Student: A lone tryptophan sits beside a run of hydrophobic helical residues on our target, a CopY family transcriptional repressor from Pseudomonadota.

The target sequence is: MLELAVLEGLWGHGGRDAKSVHAEIGVRRGISLNTVQSTLERLFRKGLLRREKVSHAYLYSPALQRKELMERLIGDVVETFSDGRPEPMLAAFVDLAARVDEENLARLERLLAERRAQGAEDAP

The starting binder, 66 residues in three helices, is: GAEEFERLLLRFLMNRDDVDVVVATYAEMRRVARESGDEEIKEKLAIASGFYALFLIRAEERRRRQ

In silico complex, binder last:
Amino acid sequence: MLELAVLEGLWGHGGRDAKSVHAEIGVRRGISLNTVQSTLERLFRKGLLRREKVSHAYLYSPALQRKELMERLIGDVVETFSDGRPEPMLAAFVDLAARVDEENLARLERLLAERRAQGAEDAP
Amino acid sequence: GAEEFERLLLRFLMNRDDVDVVVATYAEMRRVARESGDEEIKEKLAIASGFYALFLIRAEERRRRQ
């Protein structure tokens, strides 16, 4: 949630430091400067931001535009579910996309919700 | 519209490991797609529903292993 808000605040701007991002986004949301700094660092480590050290502070800017981020996130999902074997994952995804409709998805949601509720009820 | 749907899709993909966010965000994506009537958004929703099923299955597997 905060990660995307930070990215949205950086798209269309030149490089910004943590104090500037905090003033625009953090203060309005009641979030500390430290939390904003942690979020910026996390986004940088994920490769979603670039940074440049100027004096004693970092200036952050987006490493990717929105379209590029979307493409990267989709690729990350494919890689996660393939376990490094993209051919089986790709085939399974195509099969799933061809078969998914609202009723089958709602059924899956109900089954998973029932399993979570059943786990909670089994606690003595 | 299309901008709202894309913001929701980004949130969906970025938070794929948080089942509560995934469920809530997907519900919003369905609402936006139904309200828009835009065929391209409906196609994107169909693809996103495949990711949704996978995210739910993976979240359940992760829960069981903890």
């Amino acid at each position: 949630m905060l990660e995307l808000a930070v990215l949205e605040g950086l798209w269309g701007h030149g490089g910004r430091d943590a104090k500037s991002v905090h003033a625009e986004i953090g203060v309005r949301r009641g979030i500390s400067l430290n939390t904003v700094q942690s979020t910026l660092e996390r986004l940088f480590r994920k490769g979603l931001l670039r940074r440049e050290k100027v004096s004693h502070a970092y200036l952050y800017s987006p490493a990717l535009q929105r379209k590029e981020l979307m493409e990267r996130l989709i690729g990350d999902v494919v890689e996660t579910f393939s376990d490094g074997r993209p051919e089986p994952m790709l085939a399974a995804f195509v099969d799933l996309a061809a078969r998914v409709d609202e009723e089958n998805l709602a059924r899956l949601e109900r089954l998973l919700a029932e399993r979570r509720a059943q786990g909670a009820e089994d606690a003595p | 519209g299309a901008e709202e749907f894309e913001r929701l899709l980004l949130r969906f993909l970025m938070n794929r490991d948080d089942v509560d966010v995934v469920v809530a965000t997907y519900a919003e994506m369905r609402r936006v797609a139904r309200e828009s009537g835009d065929e391209e958004i409906k196609e994107k929703l169909a693809i996103a529903s495949g990711f949704y099923a996978l995210f739910l299955i993976r979240a359940e597997e992760r829960r069981r292993r903890q």

How should I read the outcomes?

Tutor: Every structure and effect on binding is a computed prediction, presumably reasonable but never measured. Each variant is built from the best design so far, the reference, and compared with it. Changes are always in the binder, and the partners they touch are in the target.

Student: What happens with alanine 53 to tyrosine and arginine 58 to lysine, in helix 3? Ala53 grazes target Leu105 and Leu108, while Arg58 rests on Thr80 and Phe81.

Tutor: The variant scores about level, so the reference stays. Tyr53 meets Leu96 and Leu108, and Lys58 keeps only Phe81. Gain and loss may cancel.

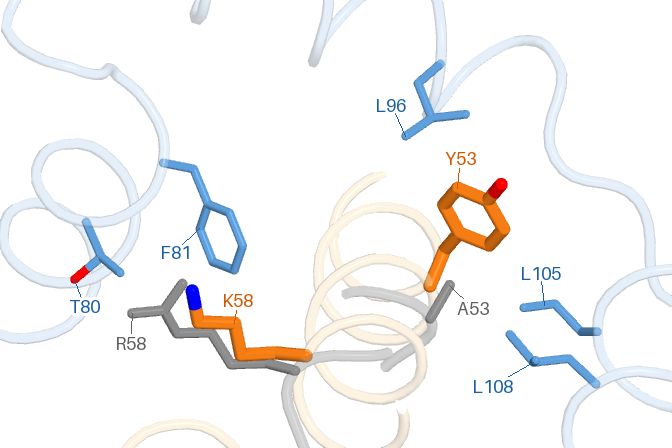
Alanine 53 to tyrosine and arginine 58 to lysine near target Phe81, Leu96 and Leu108, with old side chains gray, new ones orange and target residues blue. The close-ups each come from a single predicted structure, whose polar contacts are dashed; only those that persist from model to model count as bonds in the text.

Student: And arginine 16 to alanine with glycine 50 to isoleucine? Arg16, in a loop, touches target Val77; Gly50, in helix 3, brushes Phe93.

Tutor: The modelled interface deteriorates, and the binder cannot be placed reliably. Isoleucine may crowd a tight spot, or the loop contact may matter.

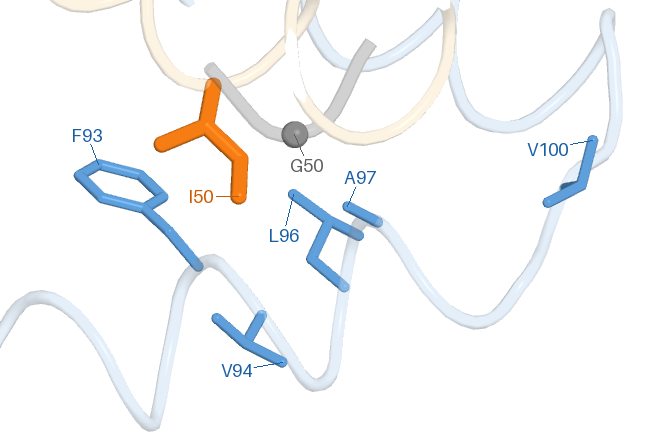
Glycine 50 to isoleucine near target Phe93, Leu96 and Ala97.

Student: What about tyrosine 52 to serine and leucine 56 to arginine? Tyr52 touches target Leu105 and hydrogen-bonds to Glu109; Leu56 lies against Leu112.

Tutor: It scores about the same and is not kept. Neither new residue holds a contact, but the binder shifts and its Arg7 forms a salt bridge with target Glu8, perhaps compensating.

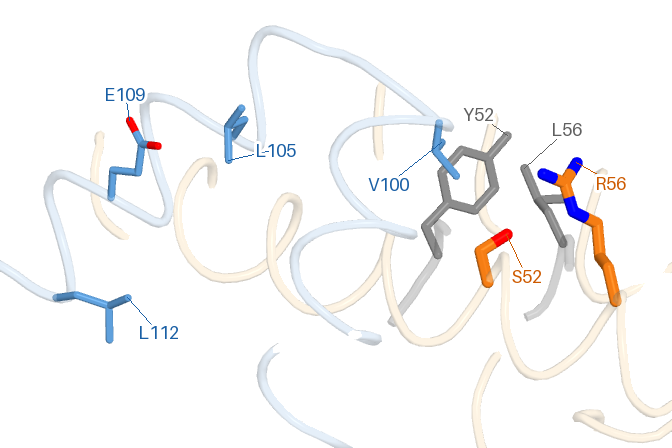
Tyrosine 52 to serine and leucine 56 to arginine near target Leu105, Glu109 and Leu112.

Student: How about leucine 10 to tyrosine with phenylalanine 51 to tryptophan? Leu10, in helix 1, nestles among target Leu4, Trp11, Leu69 and Met70; Phe51 covers Ile74 and Val77.

Tutor: That scores below the reference, with no dependable placement. Either larger ring could overfill its space.

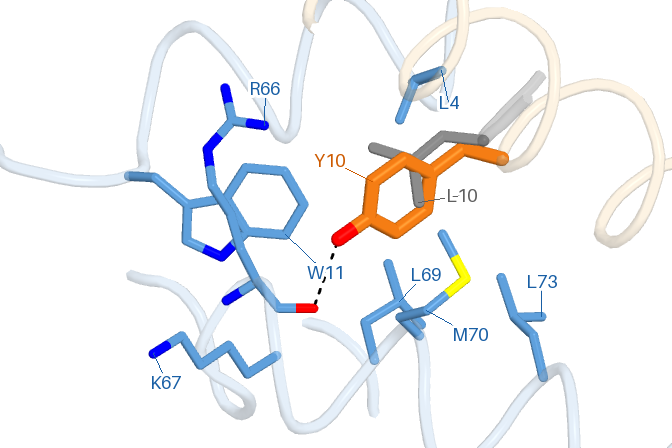
Leucine 10 to tyrosine near target Leu4, Trp11 and Met70.

Student: And phenylalanine 55 to arginine with isoleucine 57 to arginine? The originals touch target Val77 and Leu108, respectively.

Tutor: The modelled interface deteriorates, leaving the binding mode uncertain. Charge beside hydrophobic surface is a plausible cost, though neither change is isolated.

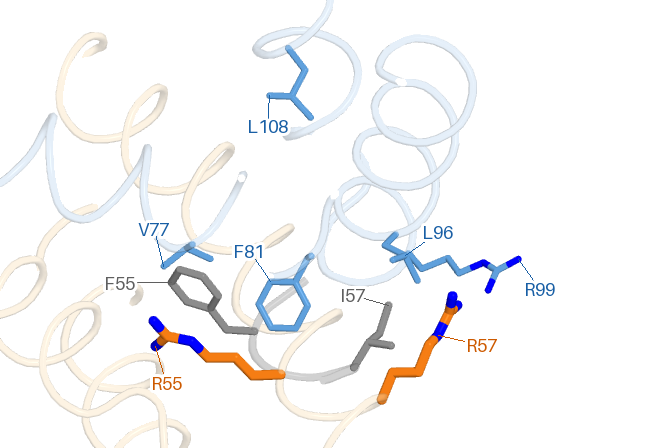
Phenylalanine 55 to arginine and isoleucine 57 to arginine near target Val77, Phe81 and Leu108.

Student: What of glutamate 6 to arginine and isoleucine 57 to asparagine? Glu6 only skims target Met70, and Ile57 has that Leu108 contact.

Tutor: This variant scores below the reference too. Its placement is too uncertain for contacts to explain why.

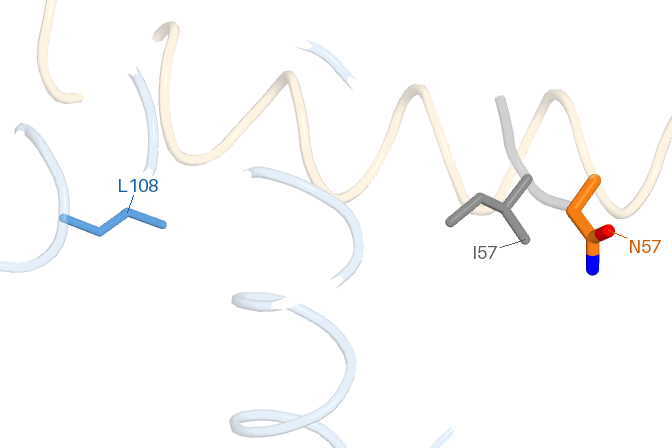
Isoleucine 57 to asparagine near target Leu108.

Student: And lysine 42 to leucine with glutamate 43 to aspartate? Neither original, early in helix 3, consistently touches the target.

Tutor: The modelled interface improves, making this the reference. The binder shifts, and Asp43 forms salt bridges with target Arg107 and Arg110 while touching Leu111; Leu42 only grazes Arg107. Binder Glu39 also pairs with Arg107, and binder Arg34 with target Asp101. Matching charges probably help settle the new position.

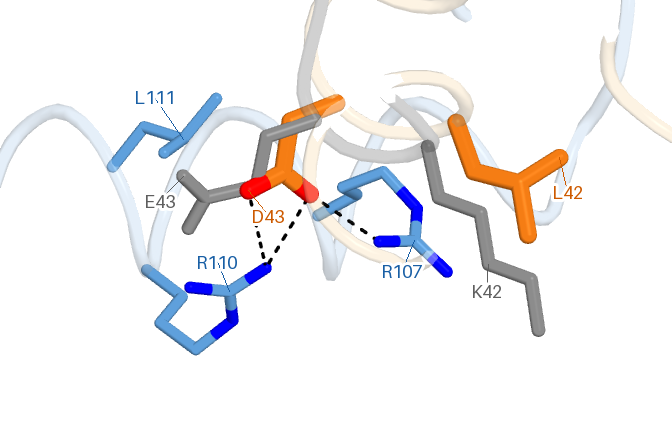
Lysine 42 to leucine and glutamate 43 to aspartate near target Arg107, Arg110 and Leu111.

Student: What about arginine 7 to histidine and leucine 9 to methionine, in helix 1? Arg7 brushes target Leu4 and Glu8; Leu9 sits against Met70.

Tutor: It scores above the reference, and both changes carry forward. His7 rests on Leu4 and hydrogen-bonds to Glu8, while Met9 keeps Met70. A compact polar ring seems to suit this partly greasy, partly charged edge, although methionine may contribute.

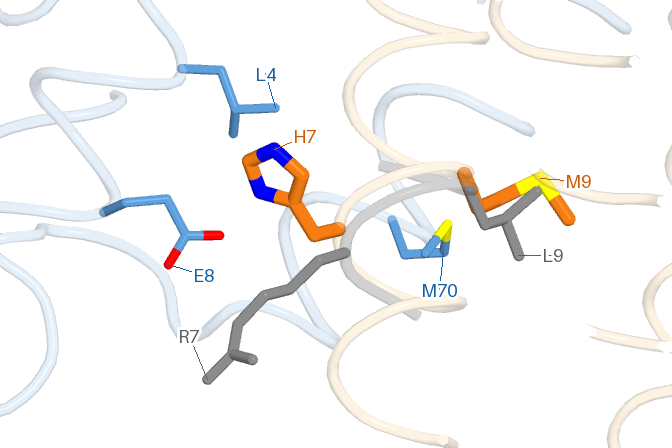
Arginine 7 to histidine and leucine 9 to methionine near target Leu4, Glu8 and Met70.

Student: And alanine 53 to glycine with isoleucine 57 to arginine? Both originals now lean on target Leu96.

Tutor: The modelled interface improves, giving a new reference. Yet Gly53 only skims Leu96, Arg57 hardly reaches Ala92 and Leu96, and binder Arg34 loses its salt bridge. The contacts do not explain the gain. Arg57 appears in a losing pair earlier, so context may matter.

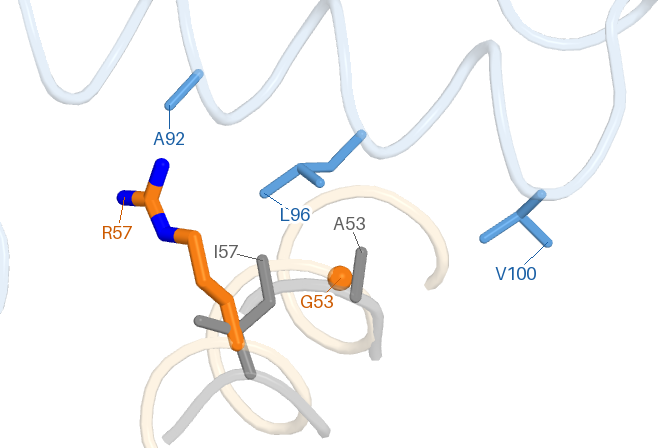
Alanine 53 to glycine and isoleucine 57 to arginine near target Ala92 and Leu96.

Student: How about leucine 10 to tyrosine with methionine 14 to tryptophan? Leu10 occupies the pocket by target Trp11, now including Arg66; Met14 touches Leu4 and Leu73.

Tutor: It scores far below the reference. Tyr10 adds Leu73 and a hydrogen bond to the Arg66 backbone, and Trp14 adds Glu3, Leu43 and Leu48. However, binder Glu6 loses target Arg66, and binder His7 loses Leu4. Bulky rings may gain contacts by displacing their neighbours.

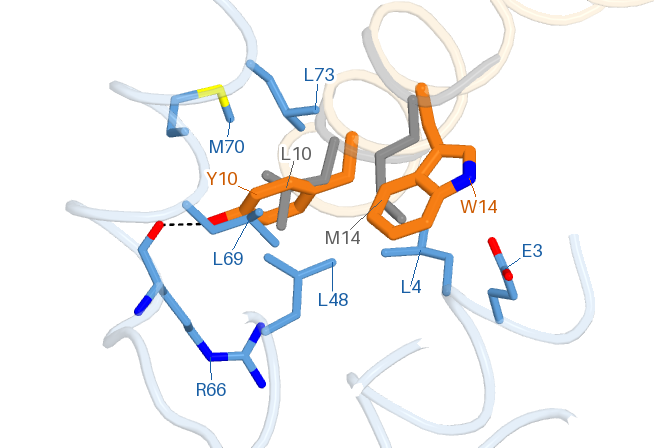
Leucine 10 to tyrosine and methionine 14 to tryptophan near target Leu4, Arg66 and Leu73.

Student: And histidine 7 to leucine with serine 49 to valine? His7 engages target Leu4 and Glu8; Ser49, in helix 3, touches Ala97 and Val100 and hydrogen-bonds to Asn104.

Tutor: The modelled interface deteriorates sharply. Leu7 still touches Glu8, and Val49 meets Ala97, Asp101 and Asn104, but both hydrogen bonds vanish. Greasy side chains probably serve these polar partners poorly.

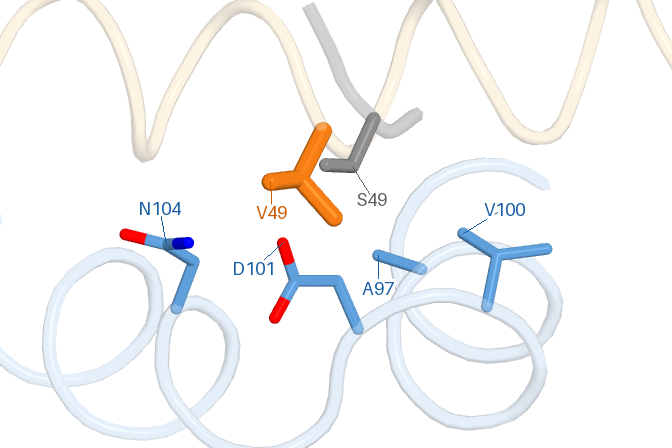
Serine 49 to valine near target Ala97, Asp101 and Asn104.

Student: What of leucine 10 to tryptophan and leucine 54 to valine? Leu10 fills its pocket, and Leu54 contacts target Phe81, Met89, Phe93 and Leu96.

Tutor: The variant scores far below the reference and has no trustworthy placement. Tryptophan may be too large, valine too short, or both.

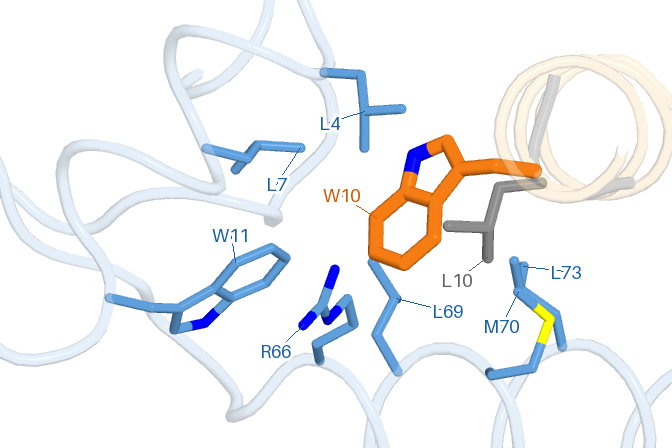
Leucine 10 to tryptophan near target Leu4, Trp11 and Leu69.

Student: And glycine 50 to alanine with arginine 58 to glycine? Gly50 grazes target Phe93 and Ala97; Arg58 lies on Phe81.

Tutor: Here the modelled interface deteriorates greatly. Ala50 presses against Phe93 and Ala97, binder Ser49 loses Ala97, and Gly58 holds nothing. The added methyl might wedge the helices apart, while glycine could loosen the binder's helix.

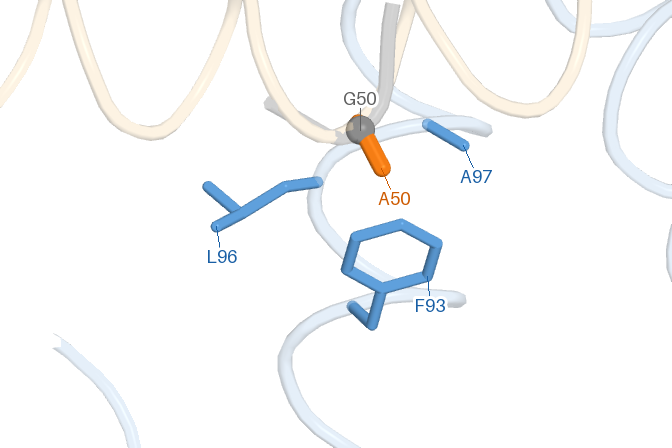
Glycine 50 to alanine near target Phe93 and Ala97.

Student: What about glutamate 39 to tyrosine and arginine 57 to phenylalanine? Glu39 pairs with target Arg107; Arg57 skims Ala92 and Leu96.

Tutor: It scores below the reference. Tyr39 merely brushes Arg107, and Phe57 finds no lasting partner. Losing the salt bridge is a likely cost, though not isolated.

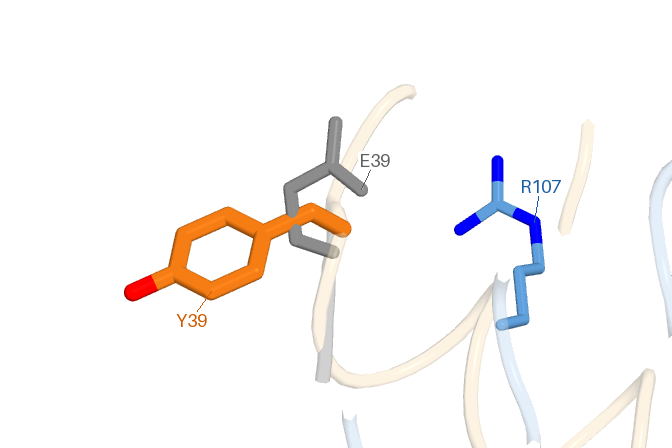
Glutamate 39 to tyrosine near target Arg107.

Student: And leucine 42 to lysine with arginine 58 to alanine? Leu42 now rests against target Arg107, and Arg58 against Phe81.

Tutor: The modelled interface holds about level, so the reference stays. Both replacements keep those contacts, suggesting that neither leucine at 42 nor a charge at 58 is essential.

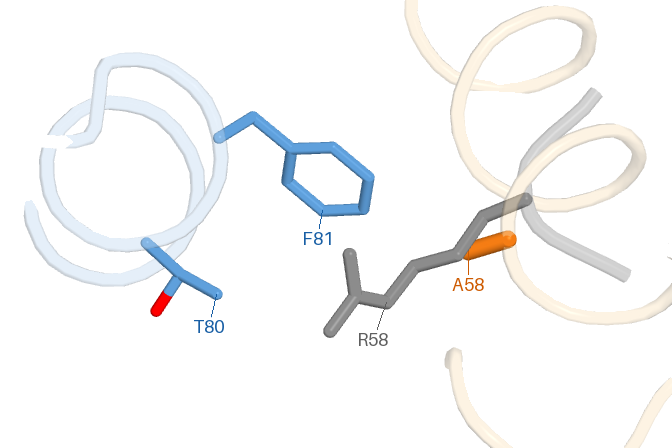
Arginine 58 to alanine near target Thr80 and Phe81.

Student: How about phenylalanine 51 to tryptophan with glycine 53 to tyrosine? Phe51 spans target Val77 and Phe93; Gly53 just reaches Leu96.

Tutor: That scores far below the reference. Trp51 trades Phe93 for Ile74, while Tyr53 contacts Leu96, Arg99 and Val100 and hydrogen-bonds to the Arg99 backbone. Binder Glu6, Tyr26 and Ser49 lose contacts. Tyr53 is tolerated in an earlier pair, so Trp51 is suspect, but the binder has since shifted.

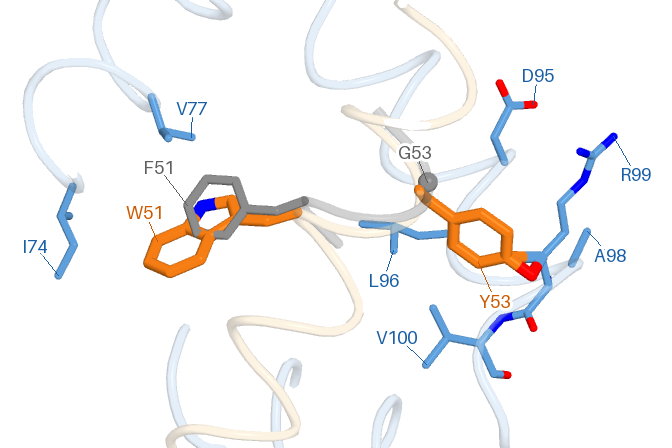
Phenylalanine 51 to tryptophan and glycine 53 to tyrosine near target Ile74, Val77, Leu96 and Arg99.

Student: Which design comes out best?

Tutor: The one carrying His7, Met9, Leu42, Asp43, Gly53 and Arg57. It scores far above the start, with a confidently predicted interface.

Its sequence is: GAEEFEHLMLRFLMNRDDVDVVVATYAEMRRVARESGDEEILDKLAIASGFYGLFLRRAEERRRRQ

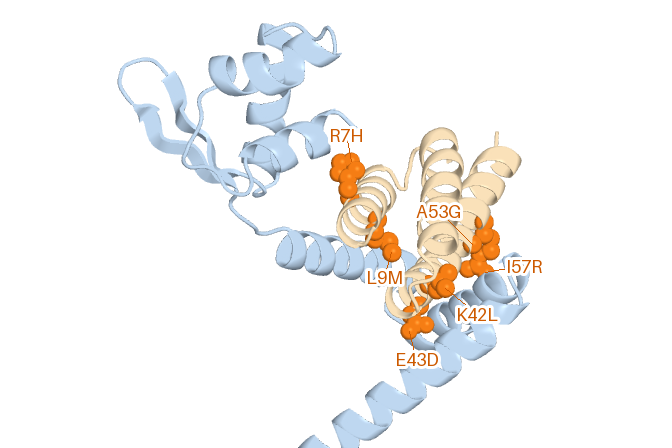
The final complex, with the target pale blue, the binder pale orange and side chains that differ from the start as orange spheres.

Student: So what does this target want from a binder?

Tutor: The predictions favor closely fitted hydrophobic side chains: binder Leu10 beside target Trp11, Met14 against target Leu4 and Leu73, and binder Phe51, Leu54 and Phe55 across the target's Val77, Phe81 and Phe93 patch. Around that core, they favor hydrogen-bonding residues at binder positions 7 and 49, and acids at 39 and 43 facing the target's Arg107 and Arg110 pair. Binder positions 42 and 58 look more tolerant.

Because the changes come in pairs, these preferences are inferences. The predictions argue against larger rings at binder positions 10, 14 and 51, added bulk at 50, a shorter side chain at 54 and charge at 55, even where extra bulk creates new contacts.